The target is a thioesterase family protein from Flavobacteriaceae: MFHTKKITVSSTDLDDLGHVNNVRYVEWIQEISKEHWQSVVNGNSIASYIWVVRNHNITYYSPAYLGDVLELTTKILSTKGALSNRQVEMKNLNTQEKVVTSLTSWCLLHPETLLPTRVPNEIQNLFNN

The starting design is a 63-residue minibinder: VHHPDDPYPDLLGKFKFPKKDGEYYYYDLVVLYYDLKTKKIKEGIAYLKLKGNKLNVTYDLSN

Modelled complex:
Amino acid sequence: MFHTKKITVSSTDLDDLGHVNNVRYVEWIQEISKEHWQSVVNGNSIASYIWVVRNHNITYYSPAYLGDVLELTTKILSTKGALSNRQVEMKNLNTQEKVVTSLTSWCLLHPETLLPTRVPNEIQNLFNN
Amino acid sequence: VHHPDDPYPDLLGKFKFPKKDGEYYYYDLVVLYYDLKTKKIKEGIAYLKLKGNKLNVTYDLSN
Repeated sequence: MFHTKKITVSSTDLDDLGHVNNVRYVEWIQEISKEHWQSVVNGNSIASYIWVVRNHNITYYSPAYLGDVLELTTKILSTKGALSNRQVEMKNLNTQEKVVTSLTSWCLLHPETLLPTRVPNEIQNLFNN
Repeated sequence: VHHPDDPYPDLLGKFKFPKKDGEYYYYDLVVLYYDLKTKKIKEGIAYLKLKGNKLNVTYDLSN
């Protein structure tokens, strides 16, 4: 149902103000989403299907600093047609504060046509484990 | 995905954005992506729209 990982903030994640760059969070949202997909398909032939982002909606609650450990958790909330709505939440384990929440609309593309395609029940069932 | 060396938004004004319209700030980022069709790294645009502490991102990778 969900996928979790920890990230330790490094110097390359920071902007000139010493906080994690807010664009860096977008990269992490996309990375954990890709990791979750890879973990559920596990080399299956459906792994050839391609997810692209339609839209991110991100809420920033608190900054993160060098050496902070962030716990990222992601899950699919709903699927309709070619679209899946994915939640990502980030918690700072050093402060116990919420850092980011996001809702991302992912669009499934068929590997042969590269056009939006309805999410098969087979794929939907992989996220419902 | 690649981000430029720009100020990022924070909860209290650490972001810089080039345009303002009402409560919204708008910013365009040049991003690099791997195009599966051509198997090459290409440039695209991320459109960022900020209101308070909420960021919306939409990609245009068709070019």

The site combines a stretch of target strand, from Ile50 to Tyr60, with a helical face running from Val23 to Trp37. The binder's fourth strand pairs with the target strand through backbone hydrogen bonds, while binder Leu29 rests on target Val23 and binder Leu36 on target Ile50. All structures and binding effects here are computed, and none is measured. Each step is compared with the baseline, the best design so far.

The first step mutates lysine 54 to leucine, and the variant underperforms in silico. On the binder's fourth strand, Lys54 lies against target Thr59 and hydrogen bonds to it. Leucine's side chain cannot make that bond, which may be why the variant has no reliable placement on the target.

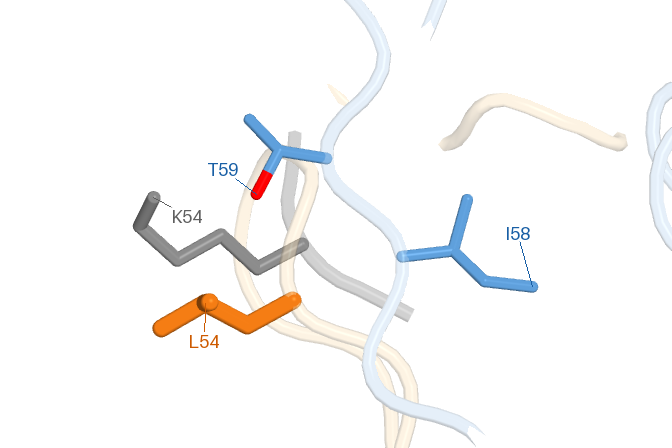
Lysine 54 (gray) to leucine (orange), overlaid on the baseline pose beside target Ile58 and Thr59 (blue). These views use one predicted model apiece and draw its polar contacts as dashes; the text follows the consensus of the predictions, so the two can differ.

Next, histidine 3 to tyrosine is paired with lysine 54 to methionine. Predicted binding is weaker. Binder His3 is a loop residue with no stable target contact at this stage, while methionine gives up the hydrogen bond to target Thr59. That loss fits the leucine result, but the pose is uncertain and either mutation could contribute.

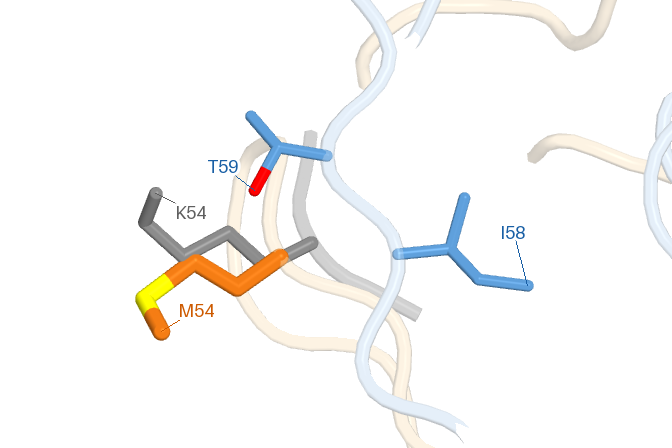
Lysine 54 to methionine, overlaid on the baseline pose near target Ile58 and Thr59.

Changing lysine 37 to arginine and asparagine 56 to serine leaves predicted binding about the same. The loop arginine leans on target Leu114 and bonds to the backbone of target Thr113. The strand serine keeps a hydrogen bond to target Asn55 but drops those to His56 and Asn57. The binder also shifts, pairing its Tyr59 backbone with target Arg54. Gains and losses may cancel, and neither mutation is kept.

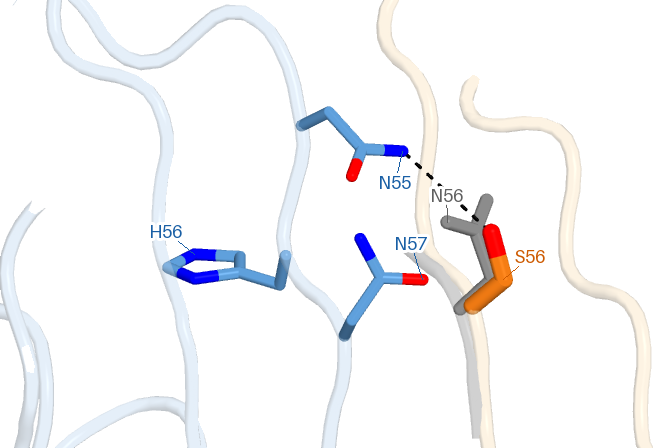
Asparagine 56 to serine, with target Asn55, His56 and Asn57.

With tyrosine 59 to threonine, the design underperforms in silico. Binder Tyr59 reaches from the fourth strand to touch target Val53 and His56 and hydrogen bond to Gln30 on the target helix. Threonine is probably too short to span that gap, and no dependable pose emerges.

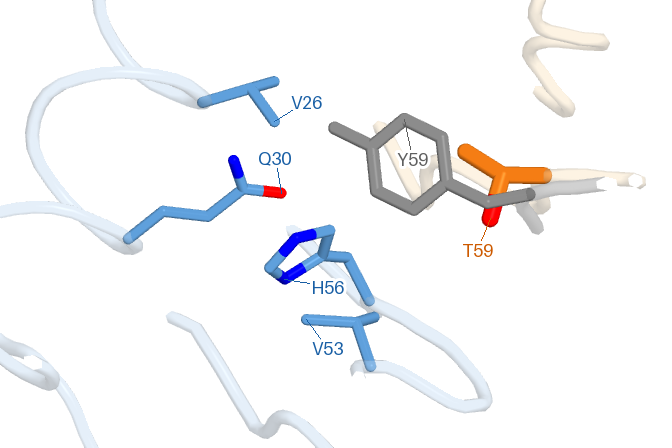
Tyrosine 59 to threonine, overlaid on the baseline pose among target Val26, Gln30, Val53 and His56.

Leucine 36 to methionine, together with lysine 54 to aspartate, gives weaker predicted binding. The original residues contact target Ile50 and Thr59, respectively, and the variant cannot be placed with confidence. A short, acidic aspartate seems a poor substitute for lysine, though its effect cannot be separated from the methionine's. The starting design remains the baseline.

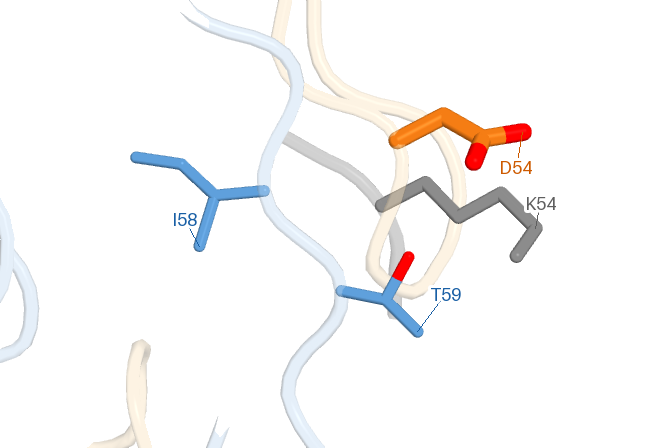
Lysine 54 to aspartate, overlaid on the baseline pose beside target Ile58 and Thr59.

The next step mutates aspartate 6 to phenylalanine, and it outperforms the baseline in silico by a wide margin. The aspartate, in the binder's N-terminal loop, has no lasting contact, whereas the new ring nestles among target Ser33, Lys34, Trp37, Trp51 and Trp106. This tryptophan-rich patch plausibly suits an aromatic group far more than a charge.

Nearby, binder Asp5 gains a backbone hydrogen bond with target Trp51 and binder Pro9 settles on target Val53, although binder Lys54 loses its packing against target Thr59. Phe6 is carried forward.

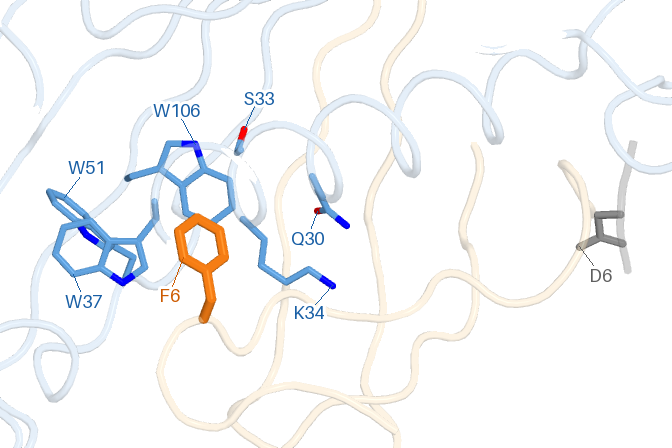
Aspartate 6 to phenylalanine, with the old binder overlaid on the new pose near target Ser33, Lys34, Trp37, Trp51 and Trp106.

Mutating proline 9 to serine makes predicted binding much weaker. Binder Pro9 touches target Val53, and its backbone hydrogen bonds to target Gln30. The serine variant has no convincing pose, perhaps because the loop needs proline's rigidity as well as its nonpolar surface.

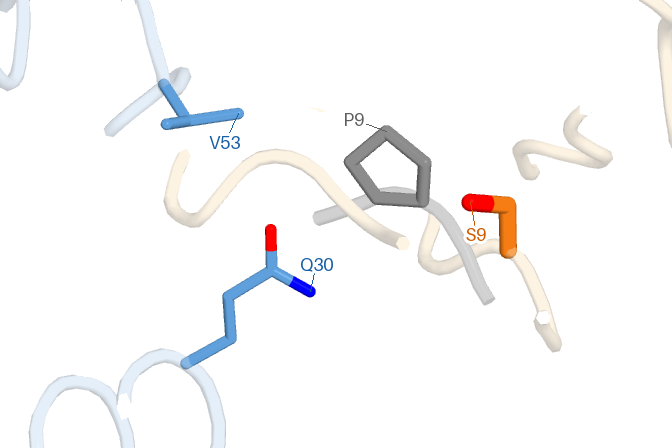
Proline 9 to serine, overlaid on the baseline pose with target Gln30 and Val53.

In the same loop, tyrosine 8 to phenylalanine underperforms in silico. The ring still lies along target Gln30, Glu31 and Lys34 but no longer meets Trp106, and binder Pro9 loses contact with target Val53. Only a hydroxyl has been removed, so that group may help seat the ring on this polar part of the helix.

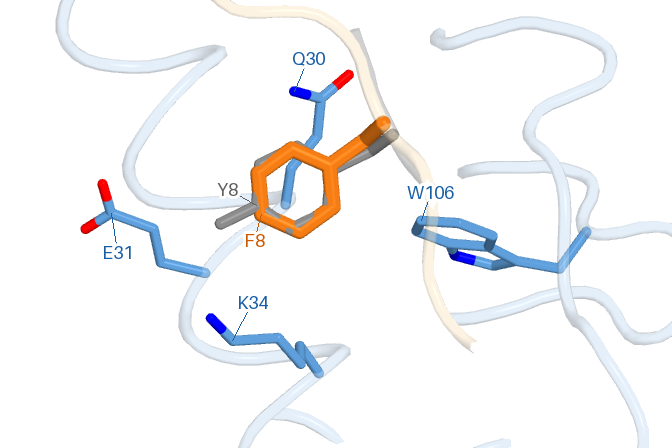
Tyrosine 8 to phenylalanine, with target Gln30, Glu31, Lys34 and Trp106.

For tyrosine 59 to glutamate, predicted binding is far weaker. A flexible, charged side chain replaces the one that bridges target Gln30, Val53 and His56, and the binder's placement becomes unreliable. Together with the threonine result, this suggests a need for tyrosine's reach and aromatic surface.

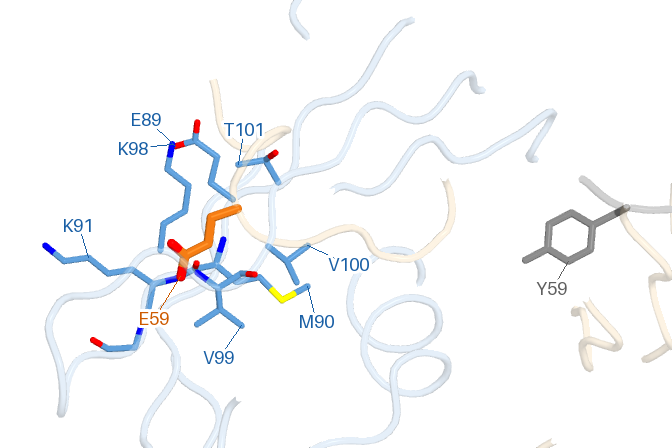
Tyrosine 59 to glutamate, overlaid on the baseline pose, with target Glu89 to Asn92 and Lys98 to Thr101 drawn.

Changing threonine 58 to tryptophan yields a design that underperforms in silico. In the baseline, this strand threonine only grazes target Arg54 and Asn55. Tryptophan does pack against Asn55, but binder Tyr8 loses target Trp106 and binder Pro9 loses target Val53. The added bulk may disturb the fit elsewhere.

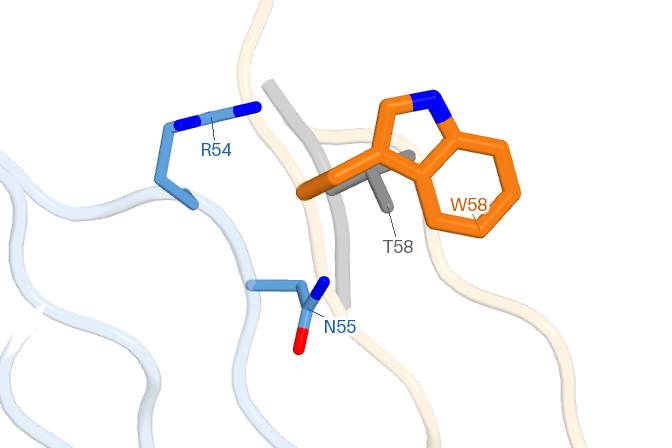
Threonine 58 to tryptophan, beside target Arg54 and Asn55.

When the mutation is valine 57 to phenylalanine, predicted binding is much weaker. Binder Val57 pairs backbone to backbone with target His56 and also packs against it. No trustworthy pose is found with phenylalanine, whose ring probably crowds a space suited to a compact, strand-favoring valine.

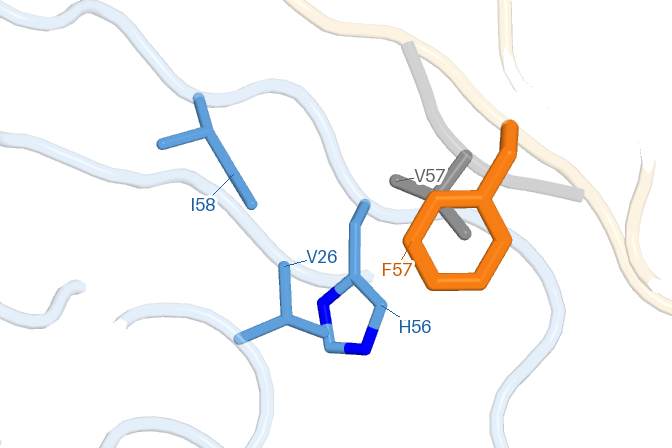
Valine 57 to phenylalanine, with target Val26, His56 and Ile58.

Back in the N-terminal loop, aspartate 5 to tyrosine underperforms in silico. The backbone hydrogen bond with target Trp51 disappears, and the tyrosine merely brushes target Ala47. Binder Pro9 also comes away from target Val53, suggesting that a large ring here changes how the loop lies.

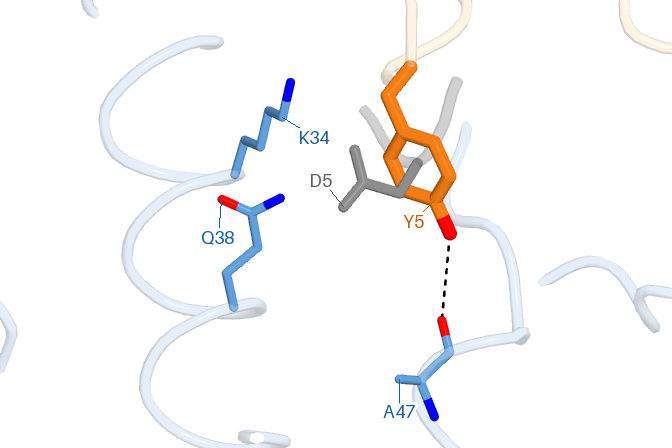
Aspartate 5 to tyrosine, with the old binder overlaid on the new pose near target Lys34, Gln38 and Ala47.

Leucine 55 to phenylalanine underperforms heavily in silico. Binder Leu55 shares a backbone hydrogen bond with target Ile58 and tucks its side chain against that residue and target Tyr60. Phenylalanine is also hydrophobic, yet leaves the pose unresolved, so size and shape probably matter at this strand position.

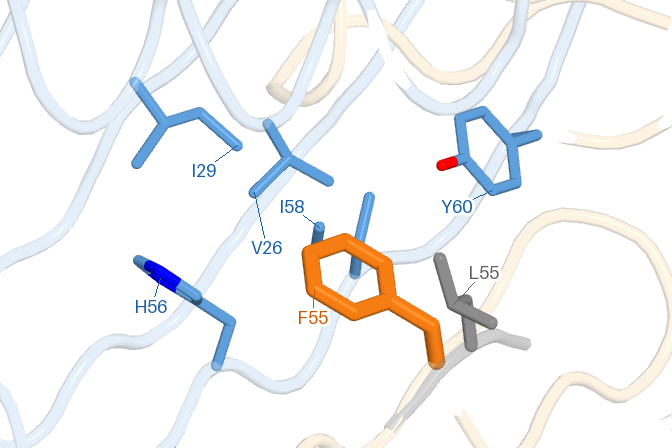
Leucine 55 to phenylalanine, overlaid on the baseline pose among target Val26, Ile29, His56, Ile58 and Tyr60.

With leucine 11 to phenylalanine, predicted binding is stronger. This binder loop residue already covers target Val23 and Val26, and the ring extends the contact to Glu27. Broader coverage of the helix may explain the gain, which comes even though binder Tyr8 loses target Trp106. Phe11 joins Phe6 in the baseline.

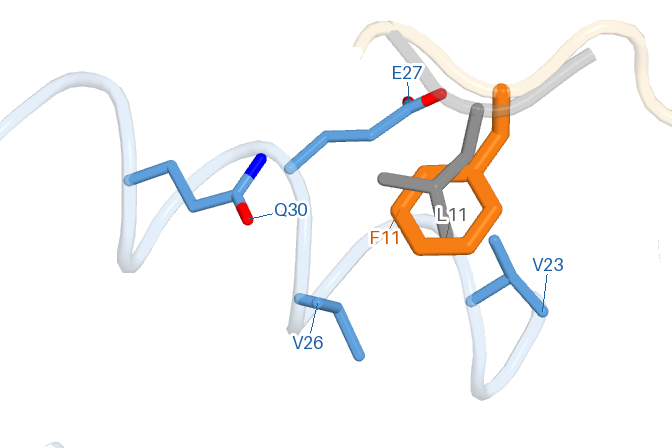
Leucine 11 to phenylalanine, with target Val23, Val26, Glu27 and Gln30.

Aspartate 5 to asparagine performs on a par with the baseline in silico. Asparagine trades a hydrogen bond to target Trp37 for bonds to the target backbone at Ala47, Ser48 and Tyr49, and rests against Ser48. Unlike tyrosine, it preserves the backbone pairing with target Trp51, which may be what counts. The baseline keeps Asp5.

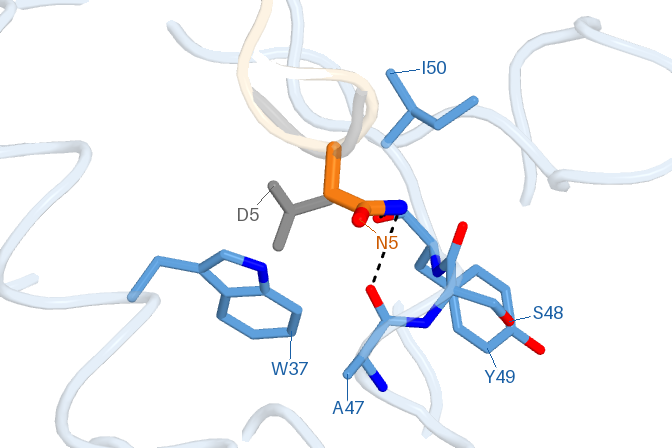
Aspartate 5 to asparagine, with target Trp37, Ala47, Ser48 and Tyr49.

Mutating proline 4 to tyrosine leaves predicted binding far weaker. The proline only skims target Ile50, and tyrosine finds no consistent partner. The losses fall on neighbors, as binder His3, Asp5 and Pro9 give up contacts with target Lys34, Trp37 and Val53, respectively. Pro4 therefore seems to serve mainly by shaping the loop.

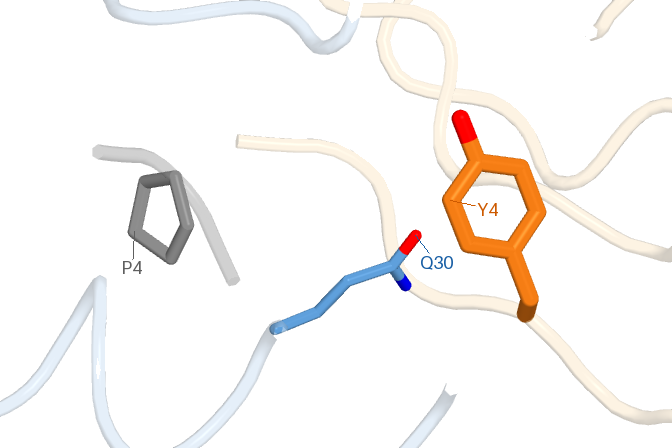
Proline 4 to tyrosine, with the old binder overlaid on the new pose and target Gln30 drawn.

Another step combines phenylalanine 15 to proline with proline 18 to isoleucine, and the pair outperforms the baseline in silico. Neither original residue holds a contact in the baseline. The new loop proline just grazes target Val23, and the isoleucine, in the binder's first strand, has no regular target contact. Isoleucine generally suits strands better than proline does, but the contacts do not explain the gain or single out either mutation. Both are carried forward.

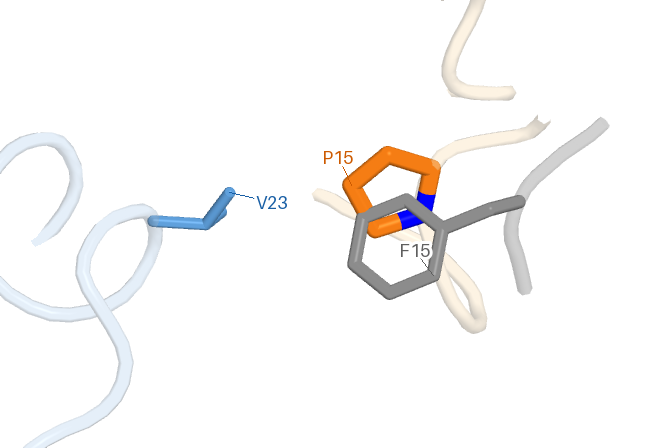
Phenylalanine 15 to proline, near target Val23.

After leucine 36 to phenylalanine, predicted binding is essentially unchanged. Either side chain lets this binder loop rest on target Ile50 and Leu114, so the ring appears to add little. Elsewhere, binder Asp5 gains packing against target Trp37 while binder Pro7 loses target Val52. Leu36 stays.

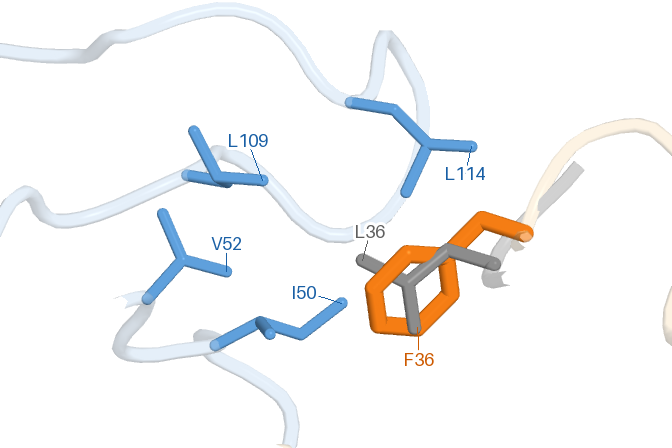
Leucine 36 to phenylalanine, with target Ile50, Val52, Leu109 and Leu114.

Pairing tyrosine 8 to threonine with leucine 55 to glutamine makes predicted binding much weaker. One mutation removes the ring lying along target Gln30, Glu31 and Lys34, and the other puts a polar amide where leucine meets target Ile58 and Tyr60. The pose is uncertain, and either loss of packing could be responsible.

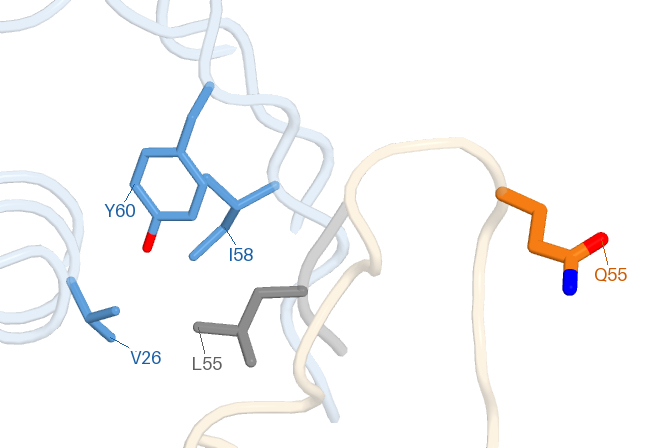
Leucine 55 to glutamine, overlaid on the baseline pose with target Val26, Ile58 and Tyr60.

The best design overall carries aspartate 6 to phenylalanine, leucine 11 to phenylalanine, phenylalanine 15 to proline and proline 18 to isoleucine. It far outperforms the start in silico, and its interface is predicted with confidence.

Its sequence is: VHHPDFPYPDFLGKPKFIKKDGEYYYYDLVVLYYDLKTKKIKEGIAYLKLKGNKLNVTYDLSN

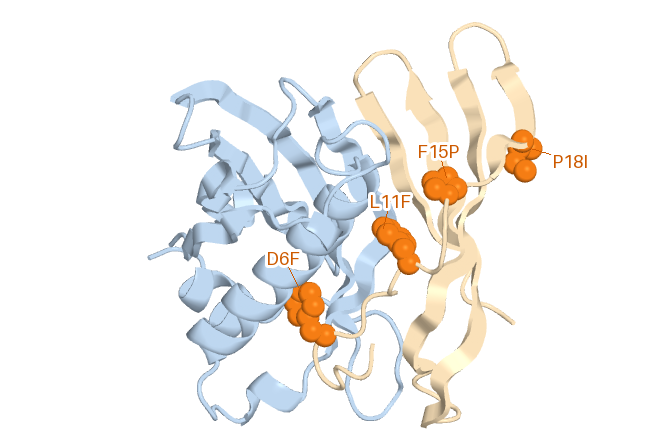
The whole final complex, with the target pale blue, the binder pale orange and side chains that differ from the start as orange spheres.

The predictions favor a binder that pairs with the target strand while laying an aromatic loop over the helix. In that loop, they favor phenylalanine at position 6 for the patch around target Trp37, Trp51 and Trp106, phenylalanine at 11 over target Val23 and Val26, and tyrosine at 8 along the polar part of the helix. Binder Pro4 and Pro9 appear to hold the loop in shape, and position 5 does best with a small polar residue that preserves backbone pairing with target Trp51. Binder Pro15 and Ile18 are favored as a pair, and either leucine or phenylalanine serves at 36.

Along the binder's fourth strand, the predictions favor lysine at 54 to bond with target Thr59, modest aliphatic side chains at 55 and 57, and tyrosine at 59 to bridge the target's strand and helix. They argue against replacing that tyrosine with a smaller polar or acidic residue, and against large rings at binder positions 4, 5, 55, 57 and 58, where bulk seems to disrupt the fit.